# Pairing a minibinder with the strand, helices and loops of STT3A

This site on STT3A, the catalytic subunit of an oligosaccharyltransferase, posed a mixed chemical problem. A binder had to satisfy the backbone of a β-strand, cover hydrophobic helical surfaces, and meet loops in which polar and nonpolar groups lay side by side.

Target sequence: TSCCIIASLIGKAMSSTEEKAYEIMRNLGVDYVLVIFGGMIGYSGDDINKFLWMVRIAEGEHPNDIKESRYFTPQGEFRVDSAGSPVLLNCLMYKMCYYRFGEVQHSYNTPGGYDRTRNVEIGNKNVKFTHLEEAYTTEHWLVRIYKVKDLVNRVRSSNSLRHVFTKKRLSSRKSYGSKKRGNIRNKLTVIKGKRPNKKKGKKSNKS

Starting binder, 78 residues: MSERIRELIDRLSEESDEERAEEIIEELNRLSGAGQEVIFLVGRRLLMLTPGGFVEEEIPDLDPRSFRRALARLFARA

Nothing was assayed: all structures and effects on binding were computed rather than measured. Each round was made from the working design, the best so far, and compared with it.

## Strand 1 and its surroundings

Round 1 made I39E+L71M, and predicted binding was much weaker. Binder I39 had paired its backbone with target L34, and both I39 and binder L71 had rested against that leucine's side chain. The variant could not be placed reliably on the target. A carboxylate in this hydrophobic cluster was a plausible cause, though the replacements were not separated.

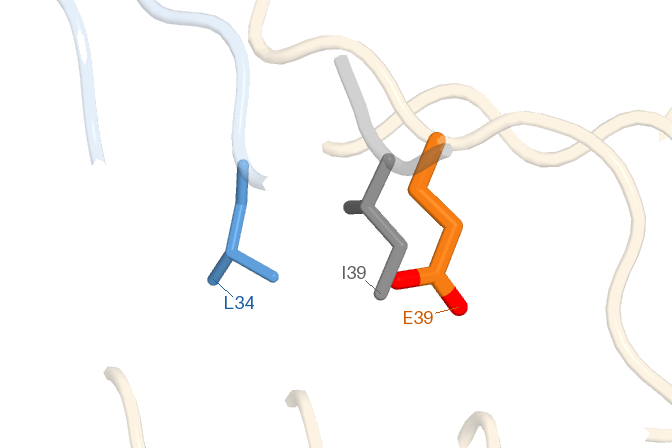
I39E beside target L34, overlaid on the earlier pose, with the old side chain gray, the new one orange and the target blue. These views use one predicted model apiece and draw its polar contacts as dashes; the text follows the consensus of the predictions, so the two can differ.

With E37K+L62K in round 2, affinity was predicted to stay put. Binder E37 had lain against target K50, W53 and M54, close to the like charge of target D47. Lysine reached target I36 and made a backbone hydrogen bond to D47, but sat near K50, apparently trading one repulsion for another. Binder position 62 lost its contact with target Y176. Neither replacement was kept.

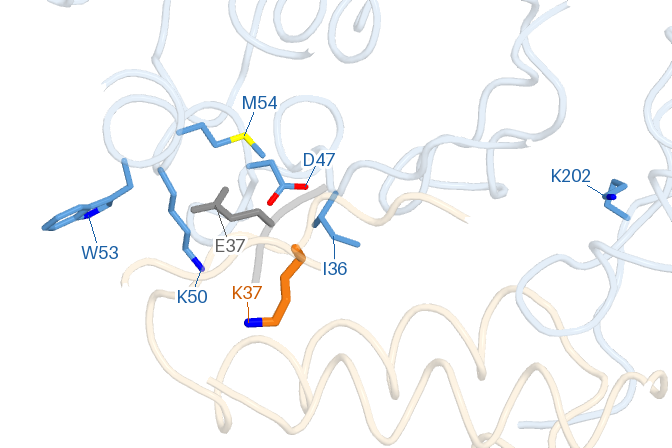
E37K among target I36, D47, K50, W53 and M54.

After E22D in round 3, the modelled binder held the target far more loosely, and its placement became uncertain. E22, on binder helix 2, had hydrogen-bonded to target T138 and H140 and to the backbone of target H140, W141 and L142. Aspartate has the same charge but is one methylene shorter, suggesting that this loop required reach as well as an acid.

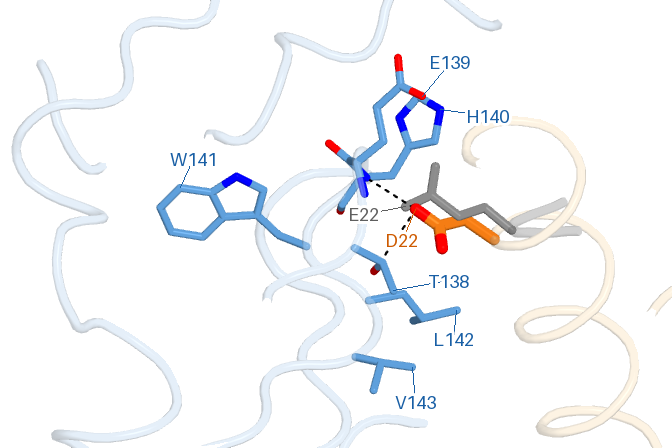
E22D overlaid on the earlier pose, beside target residues T138 to V143.

E37D+R44K, in round 4, was expected to leave affinity intact. Here the shorter acid kept the same neighbours, including the nearby charge of target D47. Neither arginine nor lysine at binder loop position 44 engaged the target consistently. The starting binder remained the working design.

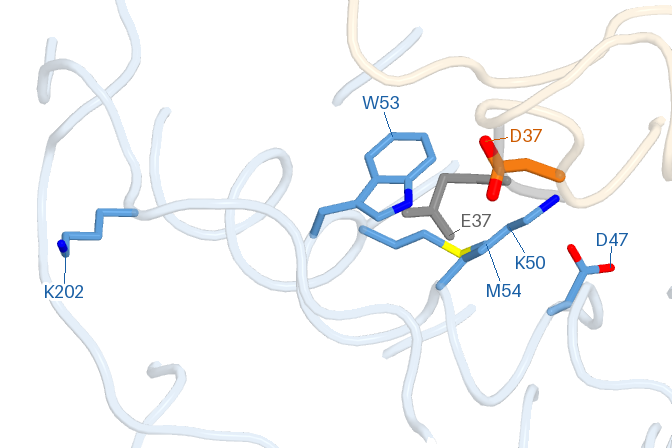
E37D near target D47, K50, W53 and M54.

## Helix 2 and the end of the strand

Round 5 introduced R30E+L62M, and predicted affinity rose. Binder R30 had reached target Y43 only through a backbone hydrogen bond, whereas glutamate both hydrogen-bonded to the tyrosine and lay against it. As the pose shifted, binder position 62 left target Y176 and grazed target L161 and V164. Either change could have helped, and both entered the working design.

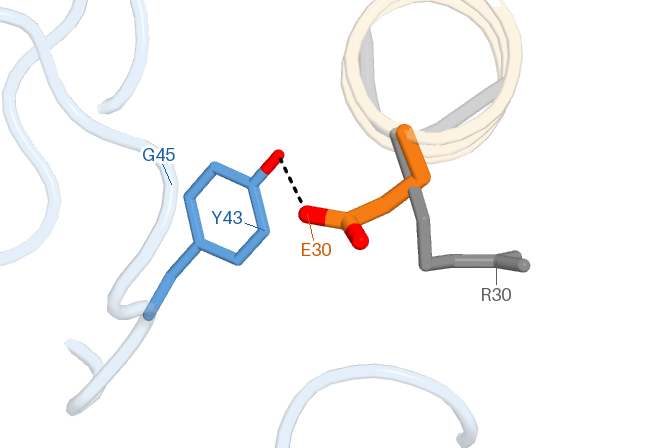
R30E near target Y43 and G45, with the old binder overlaid on the new pose.

Predicted binding after I25K, in round 6, was much weaker. Binder I25 had nestled against target L142 and V143, next to the loop held by binder E22. With lysine, no dependable binding mode emerged. Burying a charged amine against aliphatic side chains is costly, which probably explained the loss.

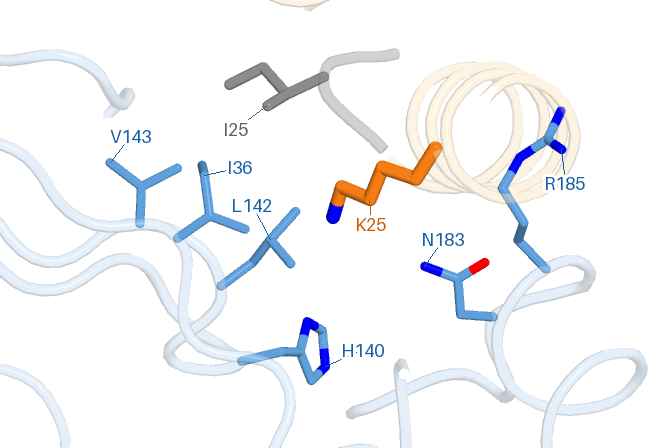
I25K overlaid on the earlier pose, near target I36, H140, L142 and V143.

For V42F+F67V in round 7, affinity was predicted to drop sharply. Binder V42, at the end of strand 1, had fitted against target G29 and V30; phenylalanine touched target L28 and V30 instead. On binder helix 3, position 67 exchanged target F165 for I145. The pose moved, and binder E22 lost its hydrogen bond to target H140. Crowding at 42 and lost aromatic contact at 67 were both possible causes.

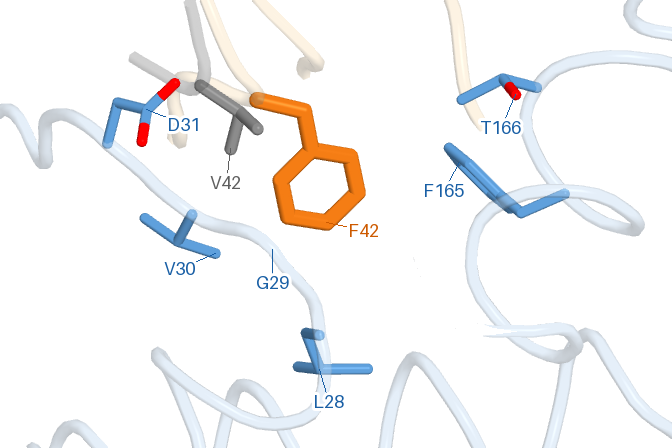
V42F near target L28, G29, V30 and F165, with the old binder overlaid on the new pose.

After E18D+E22R in round 8, the predicted hold was far looser, with no trustworthy arrangement of the complex. Binder E18 had hydrogen-bonded to target Y136, and shortening it may have broken that link. Arginine at binder position 22 put a hydrogen-bond donor where the target loop had been met by an acceptor. Given round 3, that alone might have sufficed.

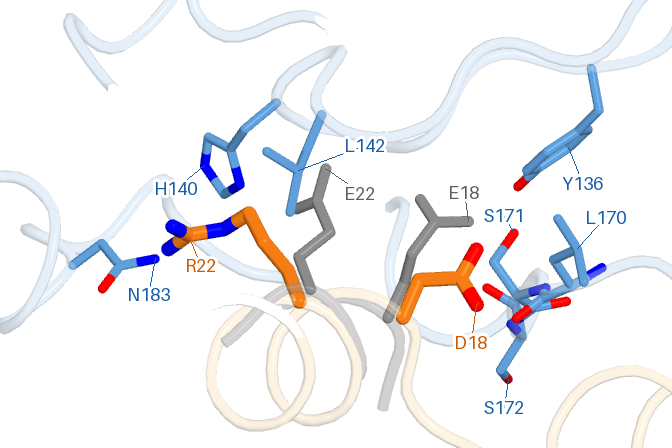
E18D+E22R overlaid on the earlier pose, near target Y136, H140 and L142.

## Helix 3 and the faces around Y43

P64L, in round 9, was expected to raise affinity. The proline, on binder helix 3, had made no lasting contact, while leucine settled against target V164 and F165 in an adjusted pose. The gain probably came from covering more of this hydrophobic target helix. P64L joined the working design.

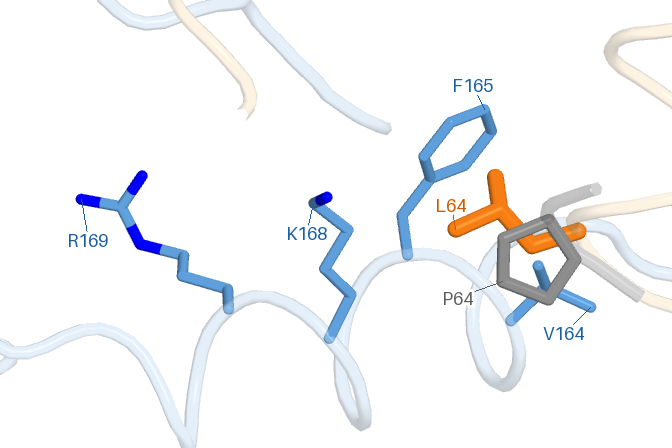
P64L beside target V164, F165, K168 and R169.

Round 10 brought N29L+E37I+M62V, and predicted affinity rose. Binder N29 had hydrogen-bonded to target Y43 and the backbone of G45. Leucine kept a backbone hydrogen bond to Y43 and gathered target I36, Y43 and L142 into a nonpolar cluster. Binder I37 also met target I36 and removed the acid near target D47, while binder V62 rested on target L161. Better hydrophobic burial was a reasonable reading, but no single replacement could be credited. All three were carried forward.

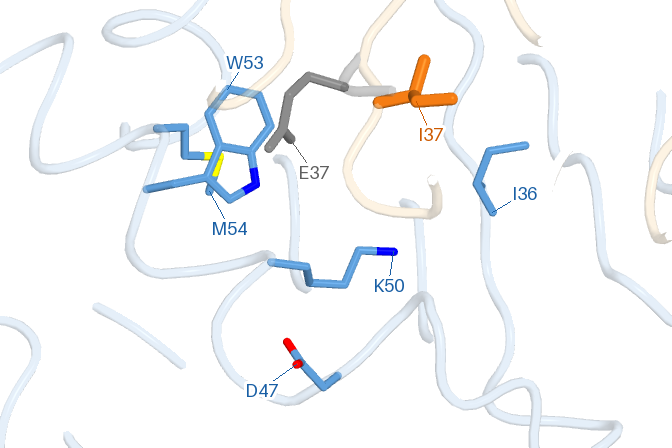
E37I among target I36, D47, K50, W53 and M54.

## The connecting loop and the polar margin

Predicted binding after A34G, in round 11, was much weaker. A34, in the binder loop before strand 1, had made a backbone hydrogen bond to target Y43. Glycine bonded to target K50 instead, and nearby binder Q36 lost its contacts with target D47 and K50. Glycine's extra backbone freedom may have let the loop slip out of position.

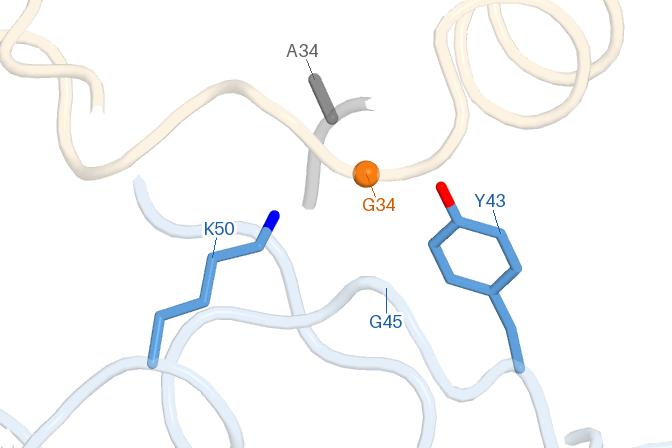
A34G near target Y43, G45 and K50.

With E19N+A34H in round 12, affinity was predicted to remain about the same. Binder N19 turned a like-charge encounter with target E139 into a hydrogen bond, although binder L41 and V62 lost touch with target L161. Binder H34 preserved the backbone bond to target Y43, consistent with that position needing backbone restraint more than alanine specifically. The pair was not adopted.

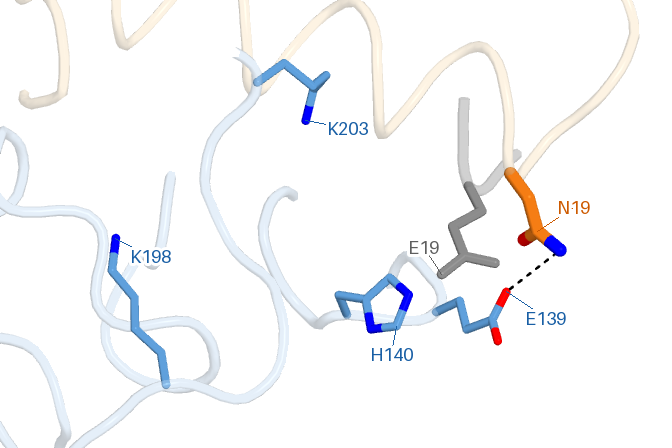
E19N beside target E139 and H140.

After E19D+Q36K+I39E in round 13, the binder was predicted to hold far more loosely, and its position could not be established. Binder D19 retained a negative charge where E19 had faced target E139. Binder Q36 had hydrogen-bonded to target D47 and touched N49 and K50, so lysine could have met both attraction and repulsion. I39E again placed an acid by target L34. Its recurrence from round 1 made it the leading suspect, although it was never tried alone.

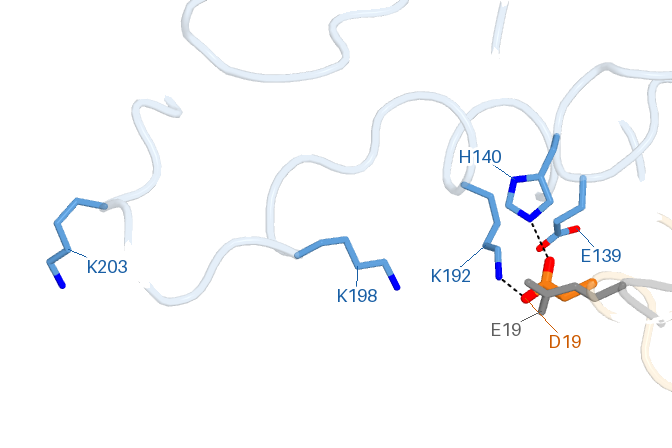
E19D overlaid on the earlier pose, near target E139 and H140.

E30S, in round 14, was expected to leave affinity largely unchanged. Binder E30 had lain against target Y43 and bonded to it through the backbone, whereas serine only brushed it. That contact therefore seemed dispensable in this design, cautioning against crediting glutamate for round 5. The working design kept E30.

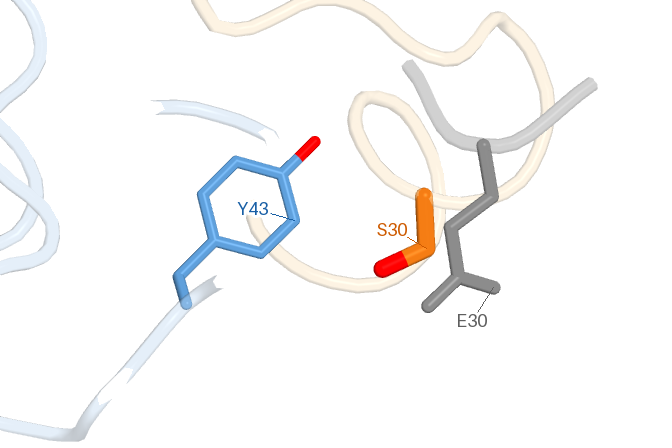
E30S beside target Y43.

## Where the strand and helices meet the target

Round 15 made V42Y, and predicted affinity fell steeply. The tyrosine left valine's seat on target G29 and V30 and contacted target F165. In the shifted pose, binder L29 and A34 lost their backbone bonds to target Y43, and binder Q36 lost its bond to target D47. This single replacement supported the inference from round 7 that an aromatic ring was too large here.

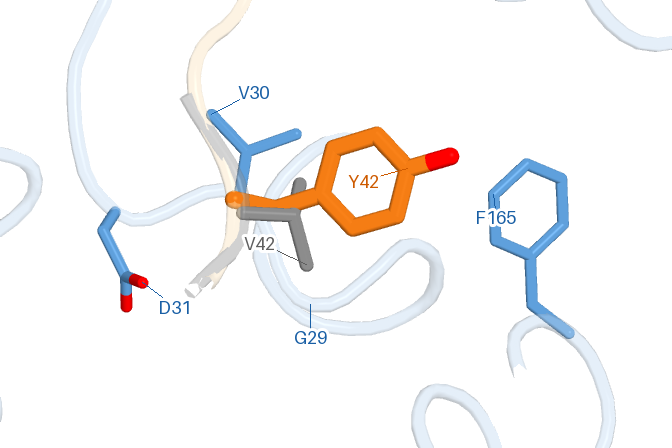
V42Y near target G29, V30, D31 and F165, with the old binder overlaid on the new pose.

Predicted binding after E26R+R68A, in round 16, was much weaker, and the binder took up a different pose. Binder E26 had leaned on target L142, while arginine found no stable partner. Binder R68 had made no persistent contact, but alanine now touched target Y136 and V143, previously met by helix 2. The contacts did not reveal which replacement caused the rearrangement.

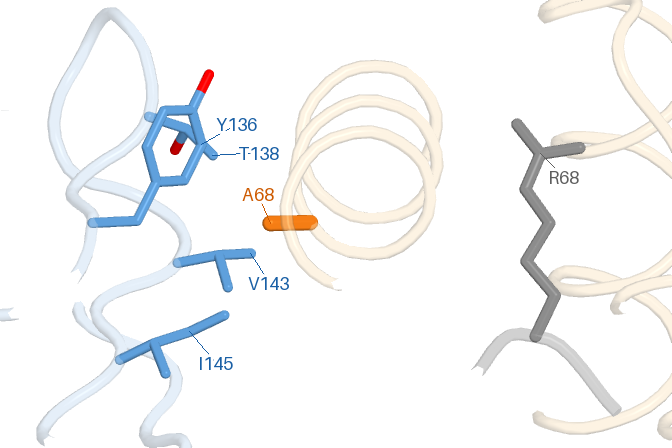
R68A near target Y136, T138, V143 and I145, with the old binder overlaid on the new pose.

## What the target wants

The best design overall came from round 10 and carried N29L+R30E+E37I+L62V+P64L relative to the start. It was predicted to bind far better than the starting binder, with a confidently modelled interface.

Final binder: MSERIRELIDRLSEESDEERAEEIIEELLELSGAGQIVIFLVGRRLLMLTPGGFVEEEIPDVDLRSFRRALARLFARA

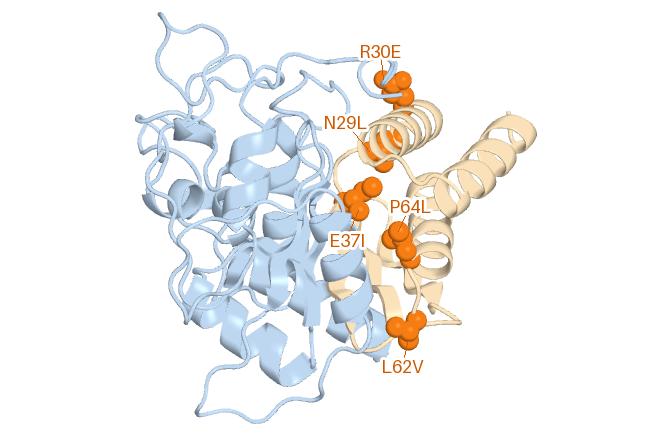
The final complex, with the target pale blue, the binder pale orange and side chains that differ from the start as orange spheres.

The predictions favored a paired strand flanked by hydrophobic contacts. Binder I39 and L41 bonded to the backbone of target L34, Y32 and D31, while binder F40 covered target I10, M14 and M25. Position 39 appeared to need a nonpolar side chain, and position 42 a compact one such as valine.

On binder helix 2, they favored full-length glutamate at 22 for the target loop from T138 to L142, with an aliphatic residue at 25 beside it. On helix 3, leucine at 64 reached target V164. Nonpolar residues at binder positions 29, 37 and 62 were favored as a group, while positions 19, 30 and 44 tolerated some substitution.

The predictions argued against shortening or reversing the acid at binder position 22, lysine at 25, aromatic rings at 42 and glycine at 34. With less certainty, they also disfavored glutamate at 39 and the pairing of E26R with R68A.